# Designing a nanobody against a DUF3783 domain

The target was a DUF3783 domain-containing protein from Shuttleworthia: MTRKLLLFCVDQDRLREIRRLAQRMDIEVVRIERPGYWQKLGYLAKMTGFTEESRVYMGAEFPEEMMLMVGFGSRDLDWFLAAWKETGLPPVRLKAMATQTNLQWSPVALFQELFEEDRQMRFGS

The starting binder was a nanobody (VHH): QVQLQESGGGLVQAGGSLRLSCAASGSNVKYYAYGWYRQAPGKEREQVAGIRYDGDTYYADSVKGRFTISRDNDTVYLQMNSLKPEDTAVYYCAARDGLFPKPGGSGAYWGQGTQVTVSS

Backbone model:
């Protein structure tokens, strides 16, 4: 399976920086636009077995960036995170590994879970 | 299942230092986010520091510049310098799944705590 990064709510400069890093590591980058925020993550990652959702997302943009890592093994993850650190770029705070379970989620659902988990980690609940 | 075991607590004079350790065992522990929390008698538990799997850190204002959180793959540390009597508390390590979110949240795993006592 091809390694991919699905990116949400990233501006052009940030996207360029991430693409430069990903290209060196043979990782595909896909920026997901707001109309797709109801789609299943597996569909957005162009995986087989996922059908298109007919709803179009018309809500607000996420309040911050998010990244989903698709097709990564443990070694891939370690190397990618180390390479990212070497660049000095700020990390994407809300990030997750794709799983069989969360590939069935929408970007909205993923964002809500990651945002709440990050808030709890930083504010002690 | 993740289990956490704290060590390194004890009695120290004000101005002294202690280093707490939190050994984690279980699947994917190197990708968890970790926090150190403390609870003094009669007070609510508060987070004093946190660290994500990618090294991003958080500190409560009351400990900034004095405490340093760090980690390796399965162990999280809290270096506590310039200790004050108000740092006296039971210190707890907590872990949260940072990369594999579950519906309704993952919850936190907690250690049993280690006592830190700072005498004046």
């Amino acid at each position: 399976m091809t390694r991919k990064l699905l990116l949400f709510c990233v501006d052009q400069d940030r996207l360029r920086e991430i693409r430069r890093l990903a290209q060196r590591m043979d990782i595909e980058v896909v920026r997901i636009e707001r109309p797709g925020y109801w789609q299943k993550l597996g569909y957005l990652a162009k995986m087989t077995g996922f059908t298109e959702e007919s709803r179009v997302y018309m809500g607000a943009e996420f309040p911050e960036e998010m990244m989903l890592m698709v097709g990564f093994g443990s070694r891939d993850l370690d190397w990618f995170l180390a390479a990212w650190k070497e660049t000095g770029l700020p990390p994407v705070r809300l990030k997750a590994m794709a799983t069989q379970t969360n590939l069935q989620w929408s970007p909205v659902a993923l964002f809500q879970e990651l945002f709440e988990e990050d808030r709890q980690m930083r504010f002690g609940s | 299942q993740v289990q956490l075991q704290e060590s390194g607590g004890g009695l120290v004079q004000a101005g002294g230092s202690l280093r707490l350790s939190c050994a984690a065992s279980g699947s994917n522990v190197k990708y968890y986010a970790y926090g150190w929390y403390r609870q003094a008698p009669g007070k609510e538990r508060e987070q004093v520091a946190g660290i994500r799997y990618d090294g991003d850190t958080y500190y409560a204002d009351s400990v900034k510049g004095r405490f340093t959180i760090s980690r390796d793959n399965d162990t999280v540390y809290l270096q506590m310098n310039s200790l004050k009597p108000e740092d006296t508390a039971v210190y707890y390590c907590a872990a949260r799944d940072g990369l594999f979110p579950k519906p309704g949240g993952s919850g936190a795993y907690w250690g049993q705590g280690t006592q830190v006592t700072v005498s004046s």

The site spanned a target helix bearing Ser74, Leu77 and Asp78, a strand from Lys95 to Met97, a loop holding Trp105, and a helical stretch from Glu113 to Arg122. Numbering runs sequentially along each chain, without an antibody scheme.

All structures here were computed, and the binding outcomes are predictions drawn from them, not measurements. Each design was made from, and compared with, the best so far, called the incumbent.

## 1. L99V

With L99V, the nanobody was expected to be a weaker binder. Its CDR3 Leu99 had packed against target Lys95 and Met97 and shared a backbone hydrogen bond with Met97. The valine version had no reliable pose. Shorter and branched nearer the backbone, valine may have fitted this strand poorly.

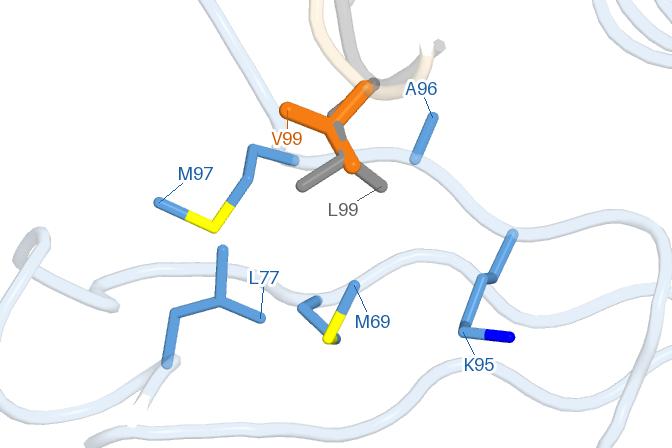
L99V beside target Leu77, Lys95 and Met97, with the old side chain gray, the new one orange and target residues blue. Throughout, dashed lines are the polar contacts of just the one model drawn; some don't hold up in repeat predictions, and the text doesn't count them.

## 2. Y58L

Y58L was expected to leave binding about the same. Leucine at this CDR2 position rested against target Arg122 as tyrosine had, suggesting that the contact did not require a ring. Elsewhere, binder Tyr53 gained a hydrogen bond and binder Gln47 lost one. The incumbent stayed.

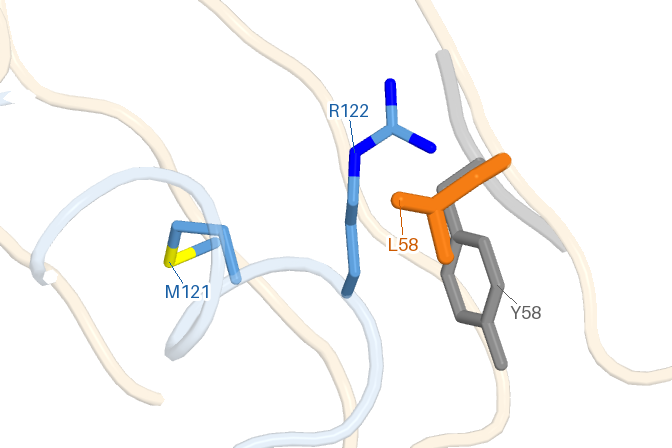
Y58L near target Met121 and Arg122.

## 3. Y58S/F100P

Y58S/F100P was expected to be a far weaker binder. Binder Tyr58 had packed on target Arg122, and CDR3 Phe100 on target Met97 and Thr99. Both replacements removed large rings, and proline also restricts the backbone. No dependable pose emerged, and the two effects could not be separated.

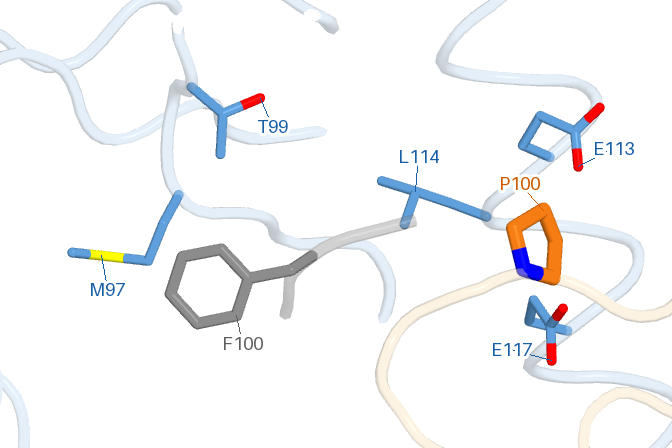
F100P laid onto the incumbent's pose, near target Met97 and Thr99.

## 4. P101F/S106N

The P101F/S106N design was also expected to be a much weaker binder. In CDR3, Pro101 had nestled against target Ala96, Trp105 and Leu114, while the backbone of Ser106 hydrogen-bonded to target Glu117. Phenylalanine may have been too bulky for the proline's niche, but the complex was too uncertain to show this, and asparagine could have contributed.

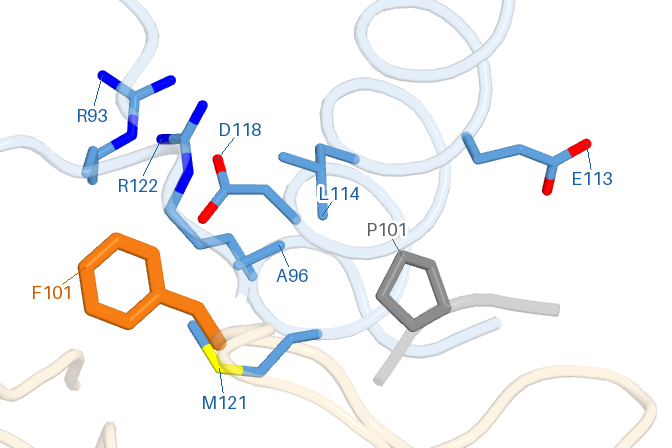
P101F laid onto the incumbent's pose, near target Ala96, Leu114 and Asp118.

## 5. Y31F/R96K

Y31F/R96K gave what was expected to be a far weaker binder. CDR1 Tyr31 had packed on target Leu77 and hydrogen-bonded to target Asp78 and the Ser74 backbone. CDR3 Arg96 had packed on and hydrogen-bonded to target Gln120. Phenylalanine lacks the hydroxyl, and lysine offers fewer hydrogen-bond donors than arginine. Either might have mattered, and the model settled on no trustworthy pose.

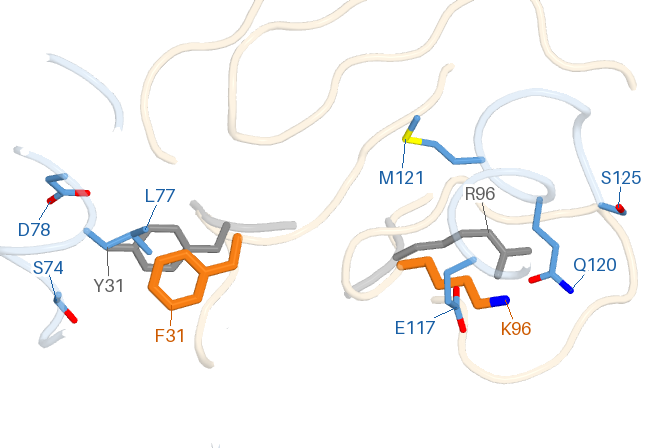
Y31F/R96K laid onto the incumbent's pose, near target Ser74, Asp78 and Gln120.

## 6. G35F/P103R

G35F/P103R was expected to be a stronger binder and became the incumbent. CDR1 Gly35 had made no lasting contact, whereas phenylalanine packed on target Met121, whose flexible, nonpolar side chain suits an aromatic partner. In CDR3, Arg103 lay against target Trp105 as proline had. The added packing was a plausible explanation, although neither replacement was tried alone.

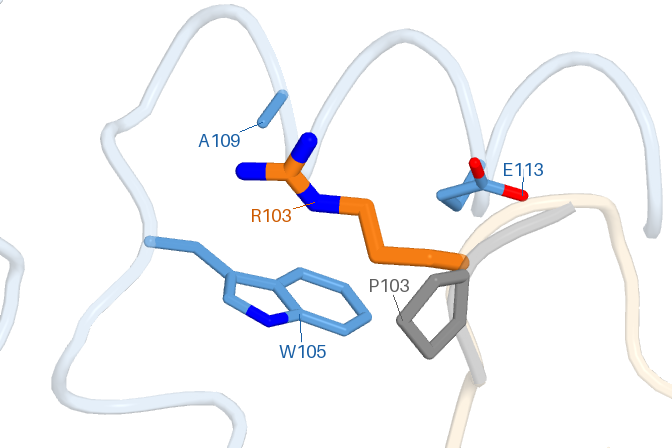
P103R beside target Trp105, Ala109 and Glu113.

## 7. K30Y

K30Y was expected to make the nanobody a far weaker binder. CDR1 Lys30 had formed a salt bridge with target Asp78, which a neutral tyrosine cannot do. The variant could not be placed with confidence, but this single replacement suggested that the charge pair helped anchor the loop.

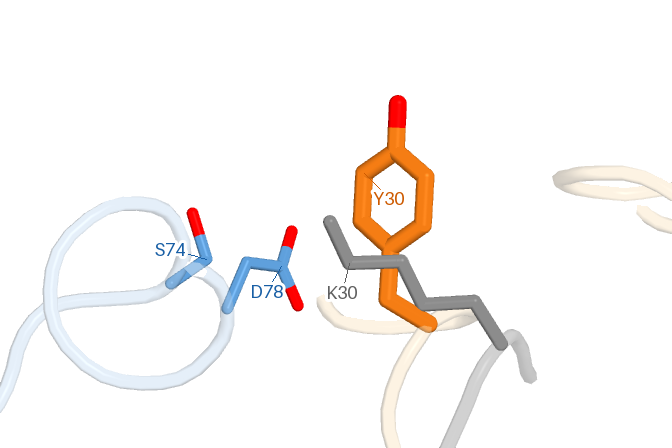
K30Y near target Ser74 and Asp78.

## 8. L99I/R103L

A much weaker binder was expected from L99I/R103L. In the incumbent, Leu99 touched target Leu77 as well as Lys95 and Met97, and Arg103 packed on target Trp105. Isoleucine branches near the backbone as valine does, so it may have fitted poorly too. With the arginine also gone and no reliable pose, the cause remained open.

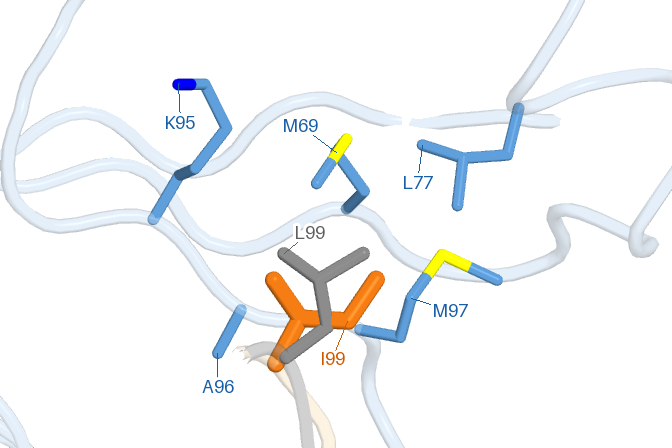
L99I among target Leu77, Lys95 and Met97.

## 9. R96H/L99I

R96H/L99I was likewise expected to be a far weaker binder. Binder Arg96 had by then formed a salt bridge with target Glu117, alongside contacts with Gln120 and Met121. Histidine, shorter and mostly neutral, would struggle to reproduce these, while isoleucine again altered the side chain facing the target strand. The pose was uncertain, and neither replacement could be singled out.

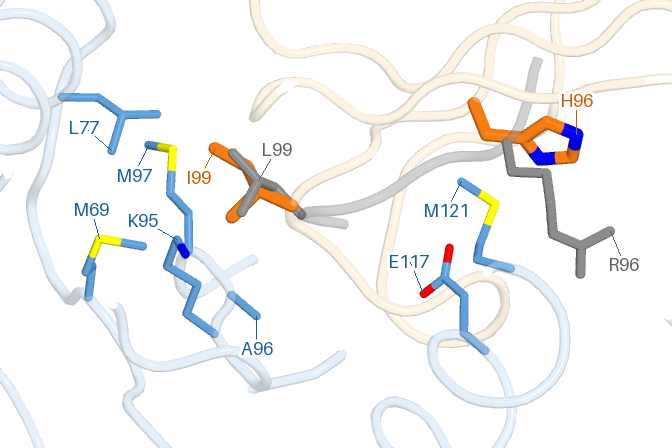
R96H/L99I near target Lys95, Met97, Glu117 and Met121.

## 10. R52Y/L99Y

With R52Y/L99Y, the expectation was a much weaker binder. CDR2 Arg52 had made a salt bridge with target Asp118. One tyrosine removed that positive charge, and the other put a large ring where leucine had fitted between target Leu77 and the strand. Either could explain the lack of a credible pose.

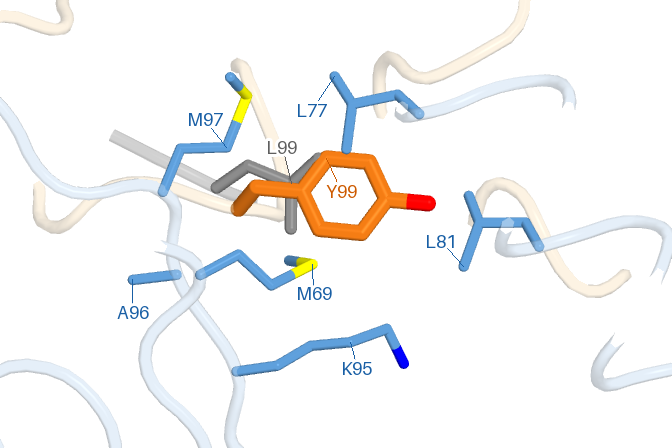
L99Y near target Leu77, Leu81, Lys95 and Met97.

## 11. G105H

G105H was expected to be a stronger binder and took over as the incumbent. The backbone of CDR3 Gly105 had hydrogen-bonded to target Glu113, whereas histidine packed on target Glu116. Binder Gly98 gained a backbone hydrogen bond to target Glu117, though binder Asp97 came close to that same negative charge. The new packing and a small loop adjustment may have outweighed the costs.

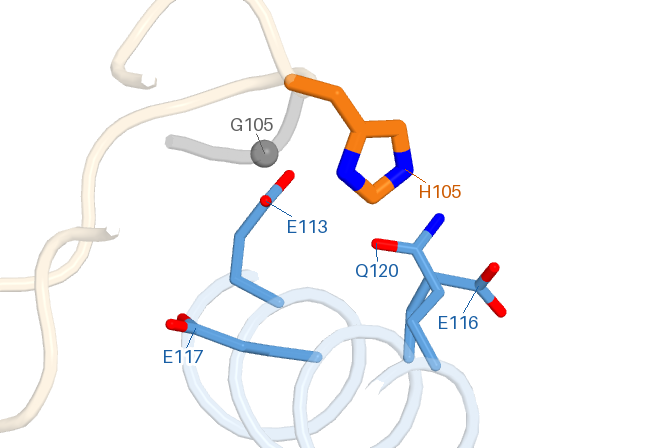
G105H beside target Glu113, Glu116 and Glu117.

## 12. Y31F

On its own, Y31F was expected to be a weaker binder, so it was dropped. The phenylalanine packed on target Ser74 and Leu77, but the tyrosine's hydrogen bonds to the Ser74 backbone and Asp78 disappeared, as did the bond from binder Gly98. This partly polar patch apparently favored a hydroxyl on the ring.

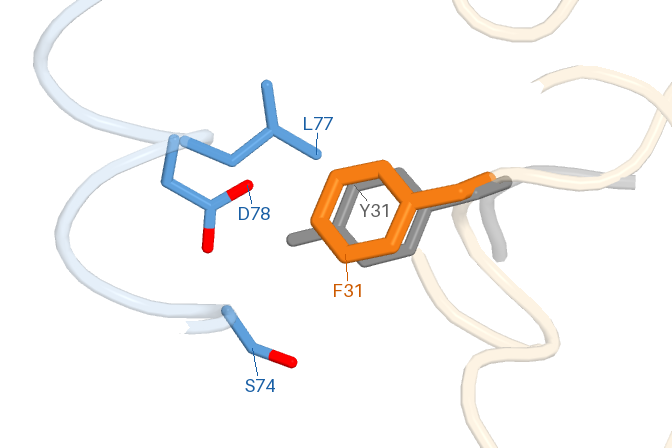
Y31F near target Ser74, Leu77 and Asp78.

## 13. G50A

G50A produced a design expected to be a stronger binder, and it became the incumbent. CDR2 Gly50 had only grazed target Met121, while alanine packed against it, the methyl group probably filling a small gap. Binder Tyr37 gained a hydrogen bond to target Gln120. The unfavorable approach of binder Asp97 to target Glu117 vanished, as did a backbone hydrogen bond from binder Gly104 to target Glu113.

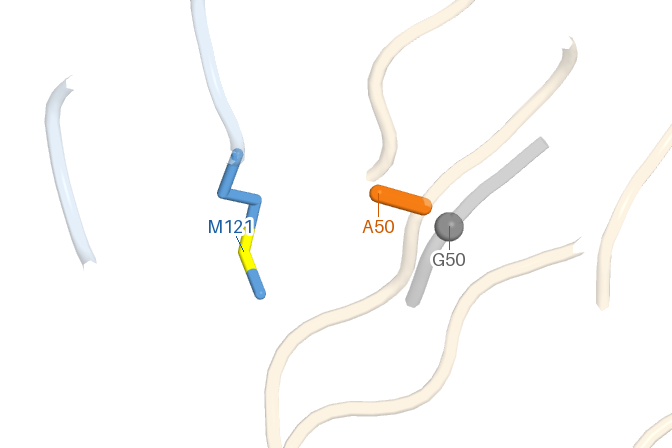
G50A beside target Met121.

## 14. Y31F

Made on the new incumbent, Y31F was again expected to be a weaker binder. The ring touched target Ser74, Leu77 and Asp78, but both of the tyrosine's hydrogen bonds were lost, along with that of binder Tyr37 to target Gln120. The repeat supported the inference that packing could not substitute for the hydroxyl.

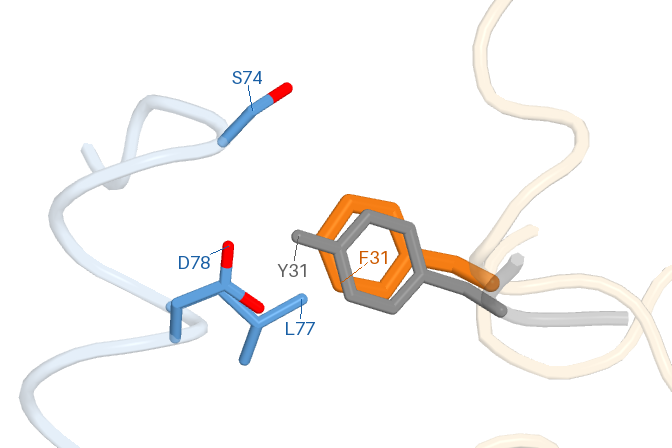
Y31F among target Ser74, Leu77 and Asp78.

## 15. A33G/R96K

A33G/R96K was expected to be a stronger binder and replaced the incumbent. CDR1 Ala33 had brushed target Glu117 and Met121, and glycine brushed only Met121. Binder Lys96 kept the arginine's packing on target Glu117 and hydrogen bond to Gln120, and also packed on Gln120. Binder Tyr58 gained a hydrogen bond to target Arg93. These modest shifts did not clearly explain the gain or assign it to either replacement. Lysine was tolerated here, although design 5 had carried it in a different background.

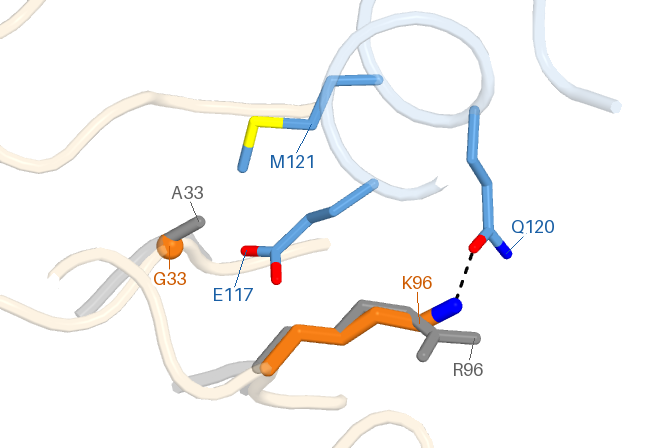
A33G/R96K near target Glu117, Gln120 and Met121.

## The resulting nanobody

Design 15, carrying A33G/G35F/G50A/R96K/P103R/G105H, was the best overall. It was expected to be a far stronger binder than the start, and its interface was modelled with confidence.

Its sequence was: QVQLQESGGGLVQAGGSLRLSCAASGSNVKYYGYFWYRQAPGKEREQVAAIRYDGDTYYADSVKGRFTISRDNDTVYLQMNSLKPEDTAVYYCAAKDGLFPKRGHSGAYWGQGTQVTVSS

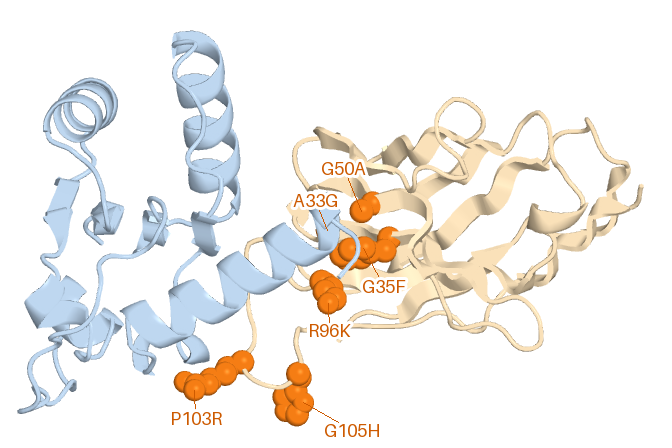
The final complex, with the target pale blue, the binder pale orange and side chains differing from the start as orange spheres.

## What the predictions favored

At target Asp78, the predictions favored a positive charge from binder Lys30 and a hydroxyl-bearing ring from Tyr31. Along the target strand, they favored leucine at binder position 99, where every design with valine, isoleucine or tyrosine fared worse, though only valine was tried alone.

Around target Met121, they favored nonpolar packing from binder Phe35 and Ala50, with the clearer evidence for alanine. A long, positive side chain at binder position 96 suited target Glu117 and Gln120. Histidine was preferred to glycine at binder position 105, although its contact with target Glu116 did not persist in the final model.

Binder Arg52 paired with target Asp118, and binder Phe100 and Pro101 covered nonpolar surface around target Met97 and Trp105. These three were replaced only in pairs with other positions, so the case for keeping them was less direct. The clearest things to avoid were tyrosine in place of binder Lys30, removing the Tyr31 hydroxyl, and shortening Leu99 to valine.